# Reading a helical minibinder against a phosphatase-domain protein

The target is a tyrosine-specific protein phosphatase domain-containing protein from Nitrospirota. Proteins of this family carry a signature loop with a cysteine and an arginine, and part of that loop lies within the site discussed here.

Target sequence: MHLITETLLVGNINDAREPQVNIGALLLVAAEYTLESPGWLLSGRIPFSEYAEAEPLLLDRAVSWVEQHHSGNRVMVCCRAGMGRSVSVVMAYLCCVQGMTYDEVLKLVMRRRPGAMPLPNLEEAITQVRLLREARATDKKNLASHPAAAS

The binder is a 93-residue helical minibinder.

Starting design: NGLLAEAQEKIADRRELIAKFDPNEATIKKLQKEIRVSKKQFEQNIRQAERIGMIGPEQVKELRDATPTLLALLKADIKEAIRKMKERNGLGN

The predicted pose of the binder on its target:
């Protein structure tokens, strides 16, 4: 497994099967695997295909999952090899939640995970995730102003 | 160099998965799509690594020259899967 930041990691399927005790949350993003997770570990599964372009709706779900579980936790995102799908999710989180540019995140990831191979179309997919998140933020603001319209 | 080595490992892993497939028309179309997606992924990663200054023009040329060879192994495996499918269906009796 590789530290991308102090609290965000990428791992392969072996890292997912035998998580270190300092991992507080684990997201499996490989469609070809399932895991039985220990009861002490917060875990989720959002199945990405290894041989597909980055899809904005699926990526948005993965970014939201990491955002929900990152506070106070070390979060590891895992796929088969820890090179493509897991890297793409972490890159999207850093761009969409922490406001880094794509090129800043790519430099960081390639330094911390040598051989990183982001999914095709990831940069465009991240732009679409930002738009989805902005639309939700606008809807939440409107609902907070008019709660009776929230249904 | 490191980028080429990781691409080689990914291709080897893919070839192992292809060997486990039961060849039929749907599986072969899926594998052909997977090769197209893999090529796009390699090309994107070369361009982006150059854009951020992680590789220079000489490394770009080396990686681009190696990409067809790396993909040829997957293409050969697919050709063999097509042959096996035709043989099973009685076309290669």
């Amino acid at each position: 497994m590789h530290l991308i930041t102090e609290t965000l990691l990428v791992g392969n399927i072996n890292d997912a099967r035998e998580p270190q005790v300092n991992i507080g949350a684990l997201l499996l993003v490989a469609a070809e695997y399932t895991l039985e997770s220990p009861g002490w570990l917060l875990s989720g599964r959002i199945p990405f295909s290894e041989y597909a372009e980055a899809e904005p709706l699926l990526l948005d779900r993965a970014v939201s999952w990491v955002e929900q579980h990152h506070s106070g936790n070390r979060v590891m995102v895992c796929c088969r090899a820890g090179m493509g799908r897991s890297v793409s999710v972490v890159m999207a989180y850093l761009c969409c939640v922490q406001g880094m540019t794509y090129d800043e995140v790519l430099k960081l990831v390639m330094r911390r995970r040598p051989g990183a191979m982001p999914l095709p179309n990831l940069e465009e997919a991240i732009t679409q995730v930002r738009l989805l998140r902005e639309a939700r933020a606008t809807d939440k603001k409107n609902l907070a102003s008019h709660p009776a319209a929230a249904s | 160099n490191g980028l080429l080595a990781e691409a080689q490992e990914k291709i080897a892993d893919r070839r192992e998965l292809i060997a486990k497939f039961d060849p039929n028309e749907a599986t072969i179309k899926k594998l052909q799509k997977e090769i197209r997606v893999s090529k796009k992924q390699f090309e994107q990663n070369i361009r982006q690594a150059e854009r951020i200054g992680m590789i220079g023009p000489e490394q770009v040329k080396e990686l681009r020259d190696a990409t067809p060879t790396l993909l040829a192994l997957l293409k050969a495996d697919i050709k063999e899967a097509i042959r096996k499918m035709k043989e099973r269906n009685g076309l290669g009796n």

Everything below is computed, structures and outcomes alike: none of these binders has been made or tested, and every effect on binding is a prediction.

In the starting model, two binder helices did most of the work. On helix 1, E6 lay against the target's M83 and G115, D13 formed a salt bridge with R80, and R14 hydrogen-bonded to Y51 and packed on it. Helix 2 ran across a longer stretch. Its E34 and V37 met Y51, K40 paired with the acidic E53, and F42 covered M117. Q41, Q44 and N45 hydrogen-bonded to the backbone of the target's loop from M117 to N121. Further along, Q48 reached Y102 and L106, R51 paired with D103 and E123, and I52 sat among D103, L106 and K107.

Each mutant below was built on the incumbent, the best design up to that point.

## Helix 1, from Y51 to M117

The first mutant carried R14→Q. As far as predicted binding goes, the change was neutral, and the incumbent stayed. R14 had hydrogen-bonded to the target's Y51 and packed against it; Q14 made only slight contact there. Nearby, the binder's K10 gained a salt bridge with E50, while D13 lost its own with R80. These exchanges may have offset one another.

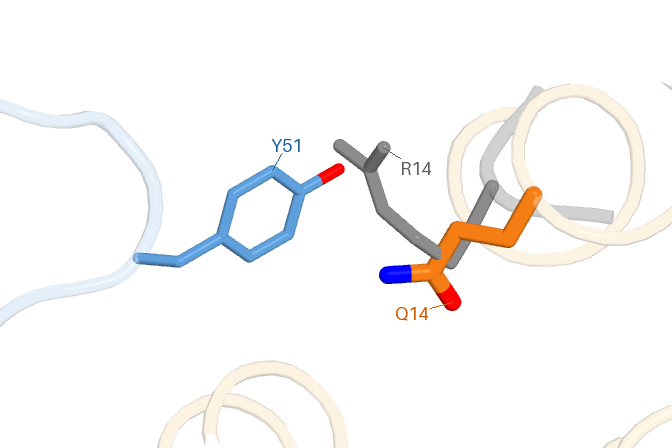
R14→Q beside the target's Y51, with the old side chain in gray, the new one in orange, target residues in blue, and the old binder laid onto the new pose. Throughout, dashed lines are the polar contacts of just the one model drawn; the discussion ignores those that don't recur across predictions.

The next mutant combined L3→F/D13→F/Q48→N. The modelled interaction with the target was essentially unaffected, so none of the three was kept. F3 now packed on M117, where L3 had made only slight contact with A116. F13 found no steady partner, but E6 took up a salt bridge with R80. N48 kept its packing on L106 and lost both contacts with Y102, which R51 now packed against. As before, gains and losses may roughly have cancelled.

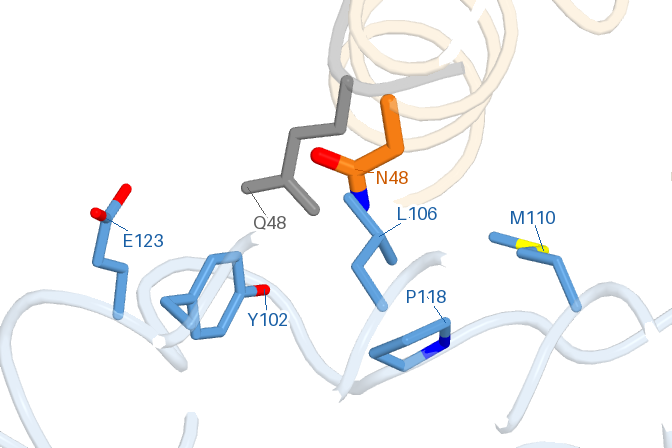
Q48→N, shown with the target's Y102, L106, M110, P118 and E123.

## Helix 3, behind the interface

T67→I was tried alone. With it made, the predicted interaction with the target was plainly strengthened, and this mutant became the new incumbent. Neither T67 nor I67 touched the target, and the one recorded difference at the interface was a loss, the salt bridge between D13 and R80. The contacts therefore don't explain the gain.

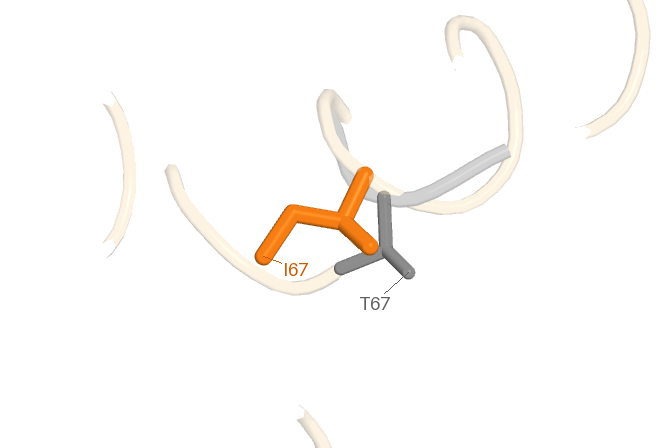
T67→I on helix 3, with no target residue close enough to be drawn.

## The middle of helix 2, over E53 and M117

K40→H came next. On this prediction, it would make binding no different, and K40 stayed in the incumbent. The lysine had held a salt bridge with the target's E53; the histidine packed on P120 instead. D13 also regained its salt bridge with R80, which may have helped make up for the one lost at E53.

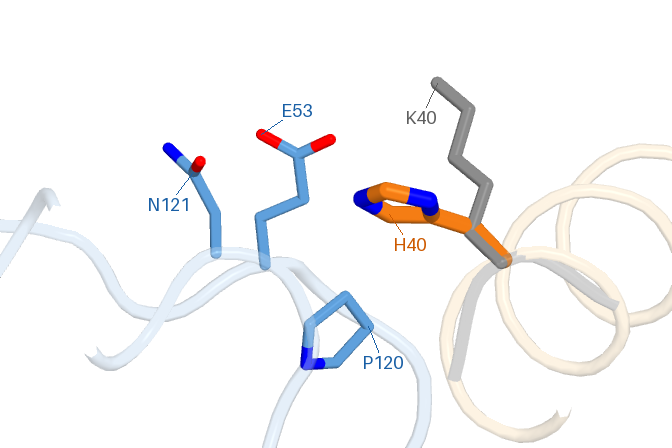
K40→H, shown with the target's E53, P120 and N121.

The following mutant made E6→M/N45→L/A49→W together. It was probably indistinguishable from the incumbent in predicted binding, and was set aside. E6 had packed on M83 and M117 with its negative charge close to the target's E50, a like charge. M6 removed that charge but packed only on G115. L45 kept the packing on M117 and gave up the hydrogen bond to the backbone of P118, while W49 stayed on M110, as A49 had been. Relief at E50 may have been balanced by the contacts lost.

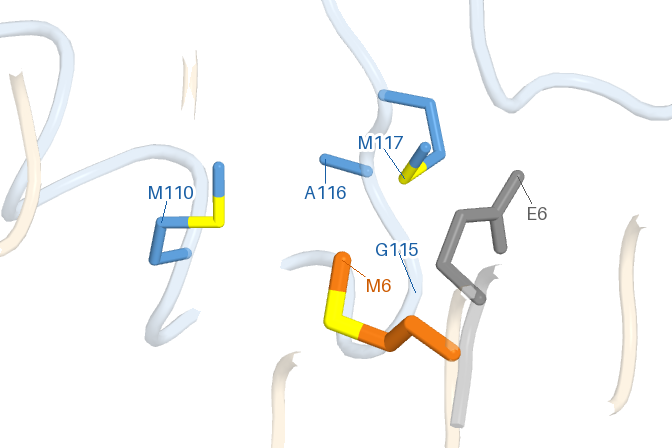
E6→M near the target's M110, G115, A116 and M117, with the old binder laid onto the new pose.

## Back to helix 1, beside E50

K10→M replaced a charged side chain with a nonpolar one. As far as predicted binding goes, it was neutral, and K10 remained. The lysine's salt bridge with the target's E50 disappeared, and M10 packed on M83 and M117. D13 recovered its salt bridge with R80, but R14 lost its hydrogen bond to Y51. Nonpolar packing may have stood in for the lost charge pairing.

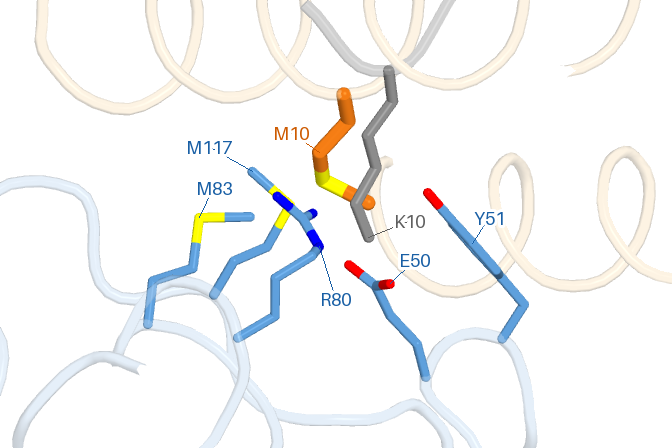
K10→M, shown with the target's E50, Y51, R80, M83 and M117.

## Along helix 2, from Y51 to E123

Next came L3→I/E34→D/I52→P. The modelled interaction suffered badly, and the incumbent was unchanged. Before the changes, L3 packed on M117, E34 on Y51, and I52 against D103, L106 and K107. Afterward the model gave no placement reliable enough to read contacts from. Proline is a poor fit within a helix, so P52 is a natural suspect, but nothing here separates it from the other two changes.

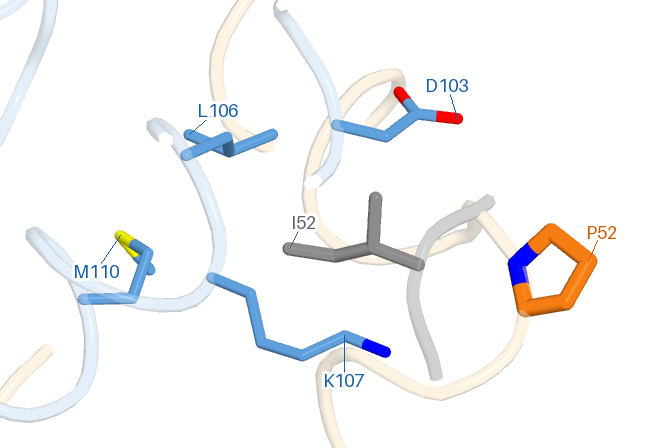
I52→P, shown with the target's D103, L106, K107 and M110.

E34→F/Q41→V/Q44→M followed. Once these were made, the predicted interaction was severely undermined, and all three were dropped. F34 still packed on Y51, and V41 still packed on M117 and P120. What vanished were the hydrogen bonds from Q41 to the backbone of M117 and P118, and from Q44 to the backbone of L119 and N121. M44 had no steady contact at all. Valine and methionine side chains cannot replace those hydrogen bonds, a likely part of the damage, though the share due to F34 is unknown.

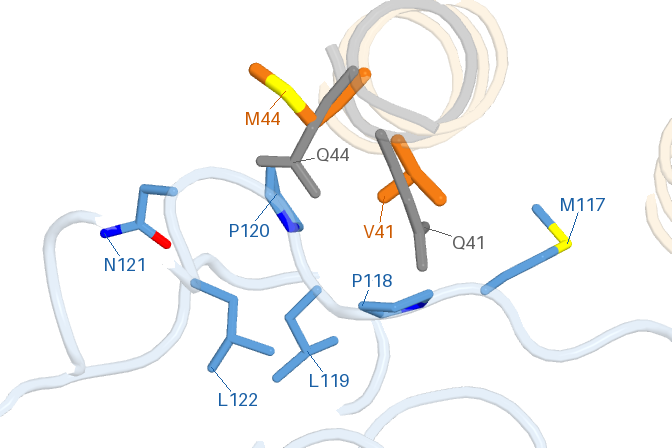
Q41→V and Q44→M along the target's loop from M117 to L122.

Q48→M was tested by itself. On this prediction, it would make binding far weaker, so Q48 stayed. The glutamine had hydrogen-bonded to the target's Y102 and packed on Y102 and L106. With methionine the model never settled on a trustworthy pose, so there are no new contacts to compare. The loss of a polar side chain is a plausible reason, since the earlier N48, also polar, had come through in a mutant that held level.

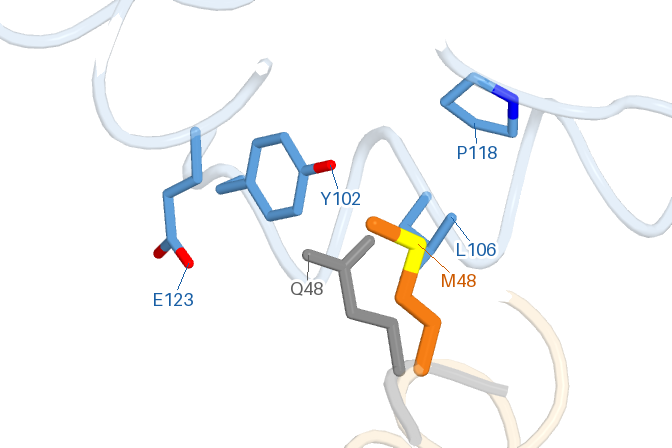
Q48→M, shown with the target's Y102, L106, P118 and E123.

The mutant after that placed three acids on helix 2: N45→D/Q48→D/R51→D. It was probably much looser than the incumbent by prediction, and none was retained. In the incumbent, R51 formed salt bridges with the target's D103 and E123, N45 held the backbone of P118, and Q48 engaged Y102. Again no dependable pose emerged. Adding negative charge near D103 and E123 would be expected to cause repulsion, although the three changes cannot be told apart.

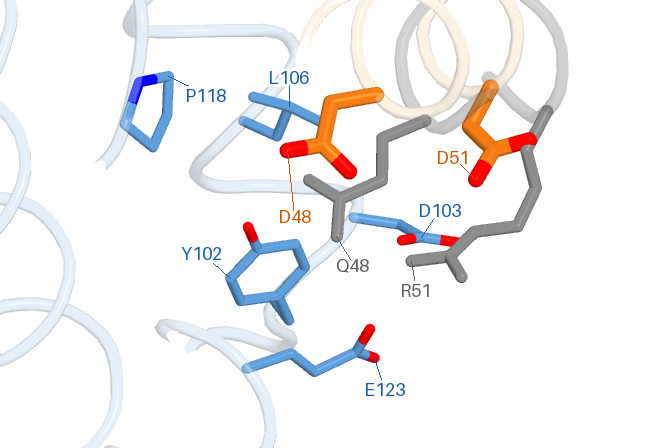
Q48→D and R51→D near the target's Y102, D103, L106, P118 and E123, with the mutant laid onto the earlier design's pose.

## Both helices, from M83 to D103

One mutant spread its changes over two helices: E6→F/N45→H/Q48→R. As far as predicted binding goes, the combination was strongly beneficial, and it became the new incumbent, with I67 still in place. F6 packed on A81, M83, G84 and M117, where E6 had touched only the two methionines and sat close to E50. H45 packed on M110, M117 and P118 and hydrogen-bonded to the backbone of A116. R48 kept the packing on Y102 and L106 and added salt bridges with D103 and E123, while R51 gave up its own with D103. Better matched charge and broader packing may both have contributed; no single change can claim the gain.

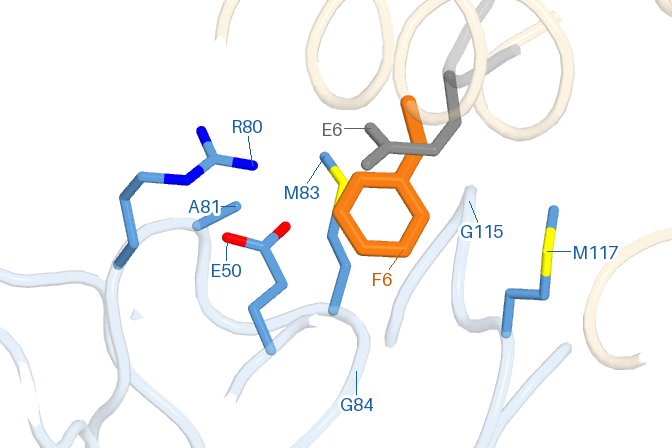
E6→F, shown with the target's E50, R80, A81, M83, G84, G115 and M117.

## Outside the contact, and back to Y51

R51→K/E62→A/L91→N changed three positions without steady target contacts. The predicted interaction was unaffected, and the incumbent carried on as it was. R51 had already yielded its role to R48, and none of the new side chains reached the target either, which fits the lack of any clear effect.

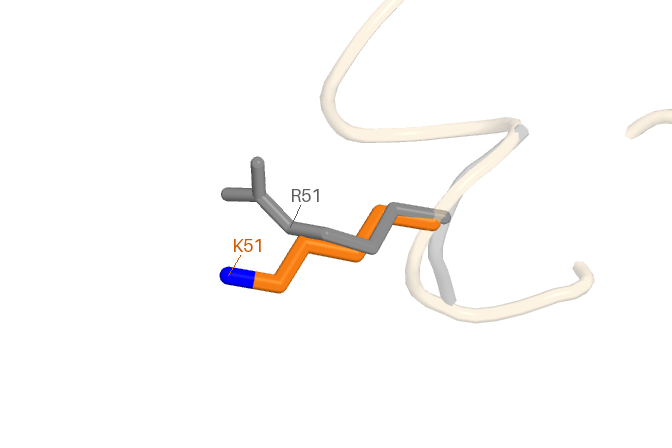
R51→K, with no target residue close enough to be drawn.

Then came E34→W/K61→Q/E62→A. Once they were made, the predicted interaction was heavily undermined, and the incumbent stood. W34 packed on Y51 just as E34 had, and positions 61 and 62 touched nothing before or after. Elsewhere, L3 lost its packing on G115 and M117, and F6 lost A81, even as D13 gained a salt bridge with R80. The bulk of tryptophan may have shifted the neighboring fit, but this mutant alone cannot show that.

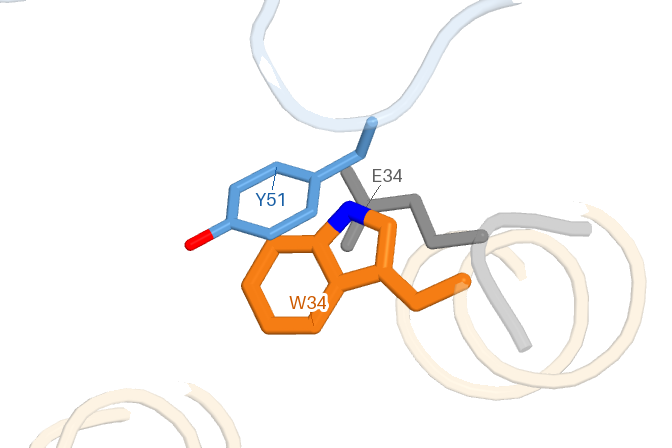
E34→W in the mutant that also carried K61→Q and E62→A, shown with the target's Y51.

E34→W/E62→A/L63→I kept two of those changes and swapped the third. On this prediction, binding would be far weaker, and nothing was carried forward. W34 again packed on Y51, and positions 62 and 63 had no target contact. F6 lost A81 and G84, and E9 lost its salt bridge with R80. A disturbed fit around the large tryptophan remained a possible reading.

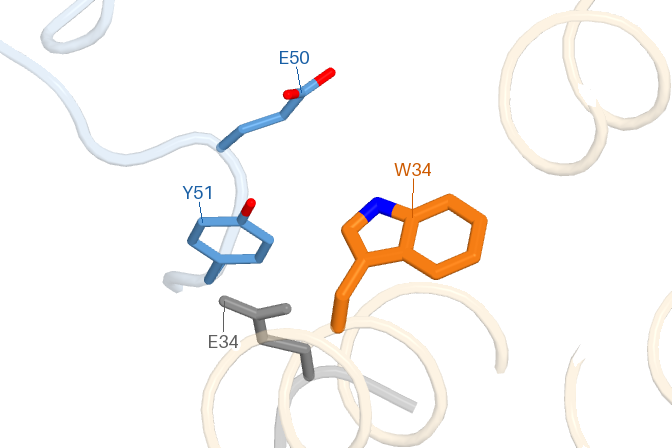
E34→W in the mutant that also carried E62→A and L63→I, shown with the target's E50 and Y51.

E34→W was then made alone. It was probably looser than the incumbent, a plain predicted loss though not as large as in the two combinations, and E34 was kept. The tryptophan held Y51, and R14 gained a salt bridge with E50. But L3 let go of G115 and M117, and F6 traded A81 for P114 and G115. Size is again the likeliest reason: the contact at Y51 survived while packing elsewhere changed.

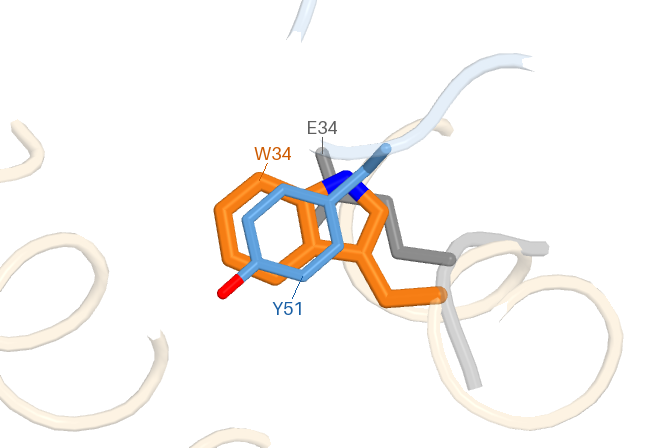
E34→W as a single change, shown with the target's Y51.

## The loop from M117 to N121

K40→R/F42→R/Q44→L altered three neighbors on helix 2. As far as predicted binding goes, the set was severely detrimental, and the incumbent kept its own residues. R40 preserved the salt bridge with E53 but not the packing on P120, and R42 still packed on M117. L44 stayed on P120 yet lost Q44's hydrogen bonds to the side chain and backbone of N121. Leucine cannot make those bonds, which may account for part of the loss.

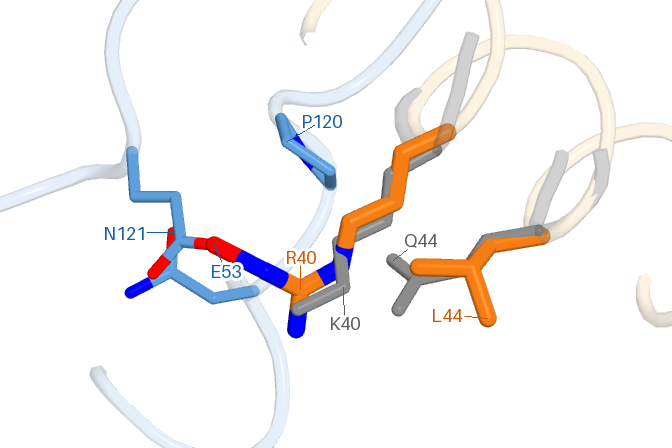
K40→R and Q44→L, shown with the target's E53, P120 and N121.

That left the E6→F/N45→H/Q48→R mutant, with T67→I beneath it, as the best design overall, and its predicted advantage over the start was large.

Final design: NGLLAFAQEKIADRRELIAKFDPNEATIKKLQKEIRVSKKQFEQHIRRAERIGMIGPEQVKELRDAIPTLLALLKADIKEAIRKMKERNGLGN

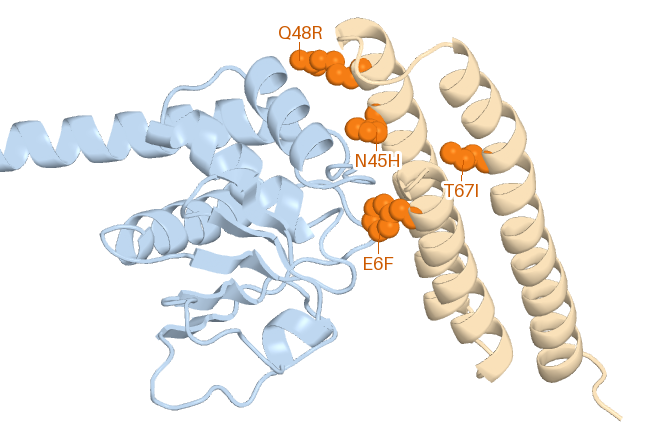
The whole final complex, with the target in pale blue, the binder in pale orange, and the side chains that differ from the start as orange spheres.

## What this target wants from a binder

The predictions favor a binder that lays two helices across the site and matches each stretch in kind. Near M83 and M117, position 6 suits a nonpolar side chain: phenylalanine belongs to the best design, and methionine held level, both in company with other changes. Facing Y102, D103 and E123, position 48 should stay polar. Arginine suits the two acids, methionine alone was costly, and aspartate appeared in a mutant that failed badly.

Along the loop from M117 to N121, glutamines at 41 and 44 look worth keeping for their hydrogen bonds, since every mutant that replaced them did far worse, always with other changes present. Histidine at 45 belongs to the best combination. At 34, facing Y51, glutamate is the safer choice: tryptophan alone weakened predicted binding.

Positions 10 and 14 appear more forgiving, as single changes there were neutral. Lysine at 40 could become histidine without clear cost. The predictions advise against extra acids near D103 and E123 and, less certainly, proline at 52. Finally, isoleucine at 67 helped without touching the target, a reminder that contacts don't account for everything.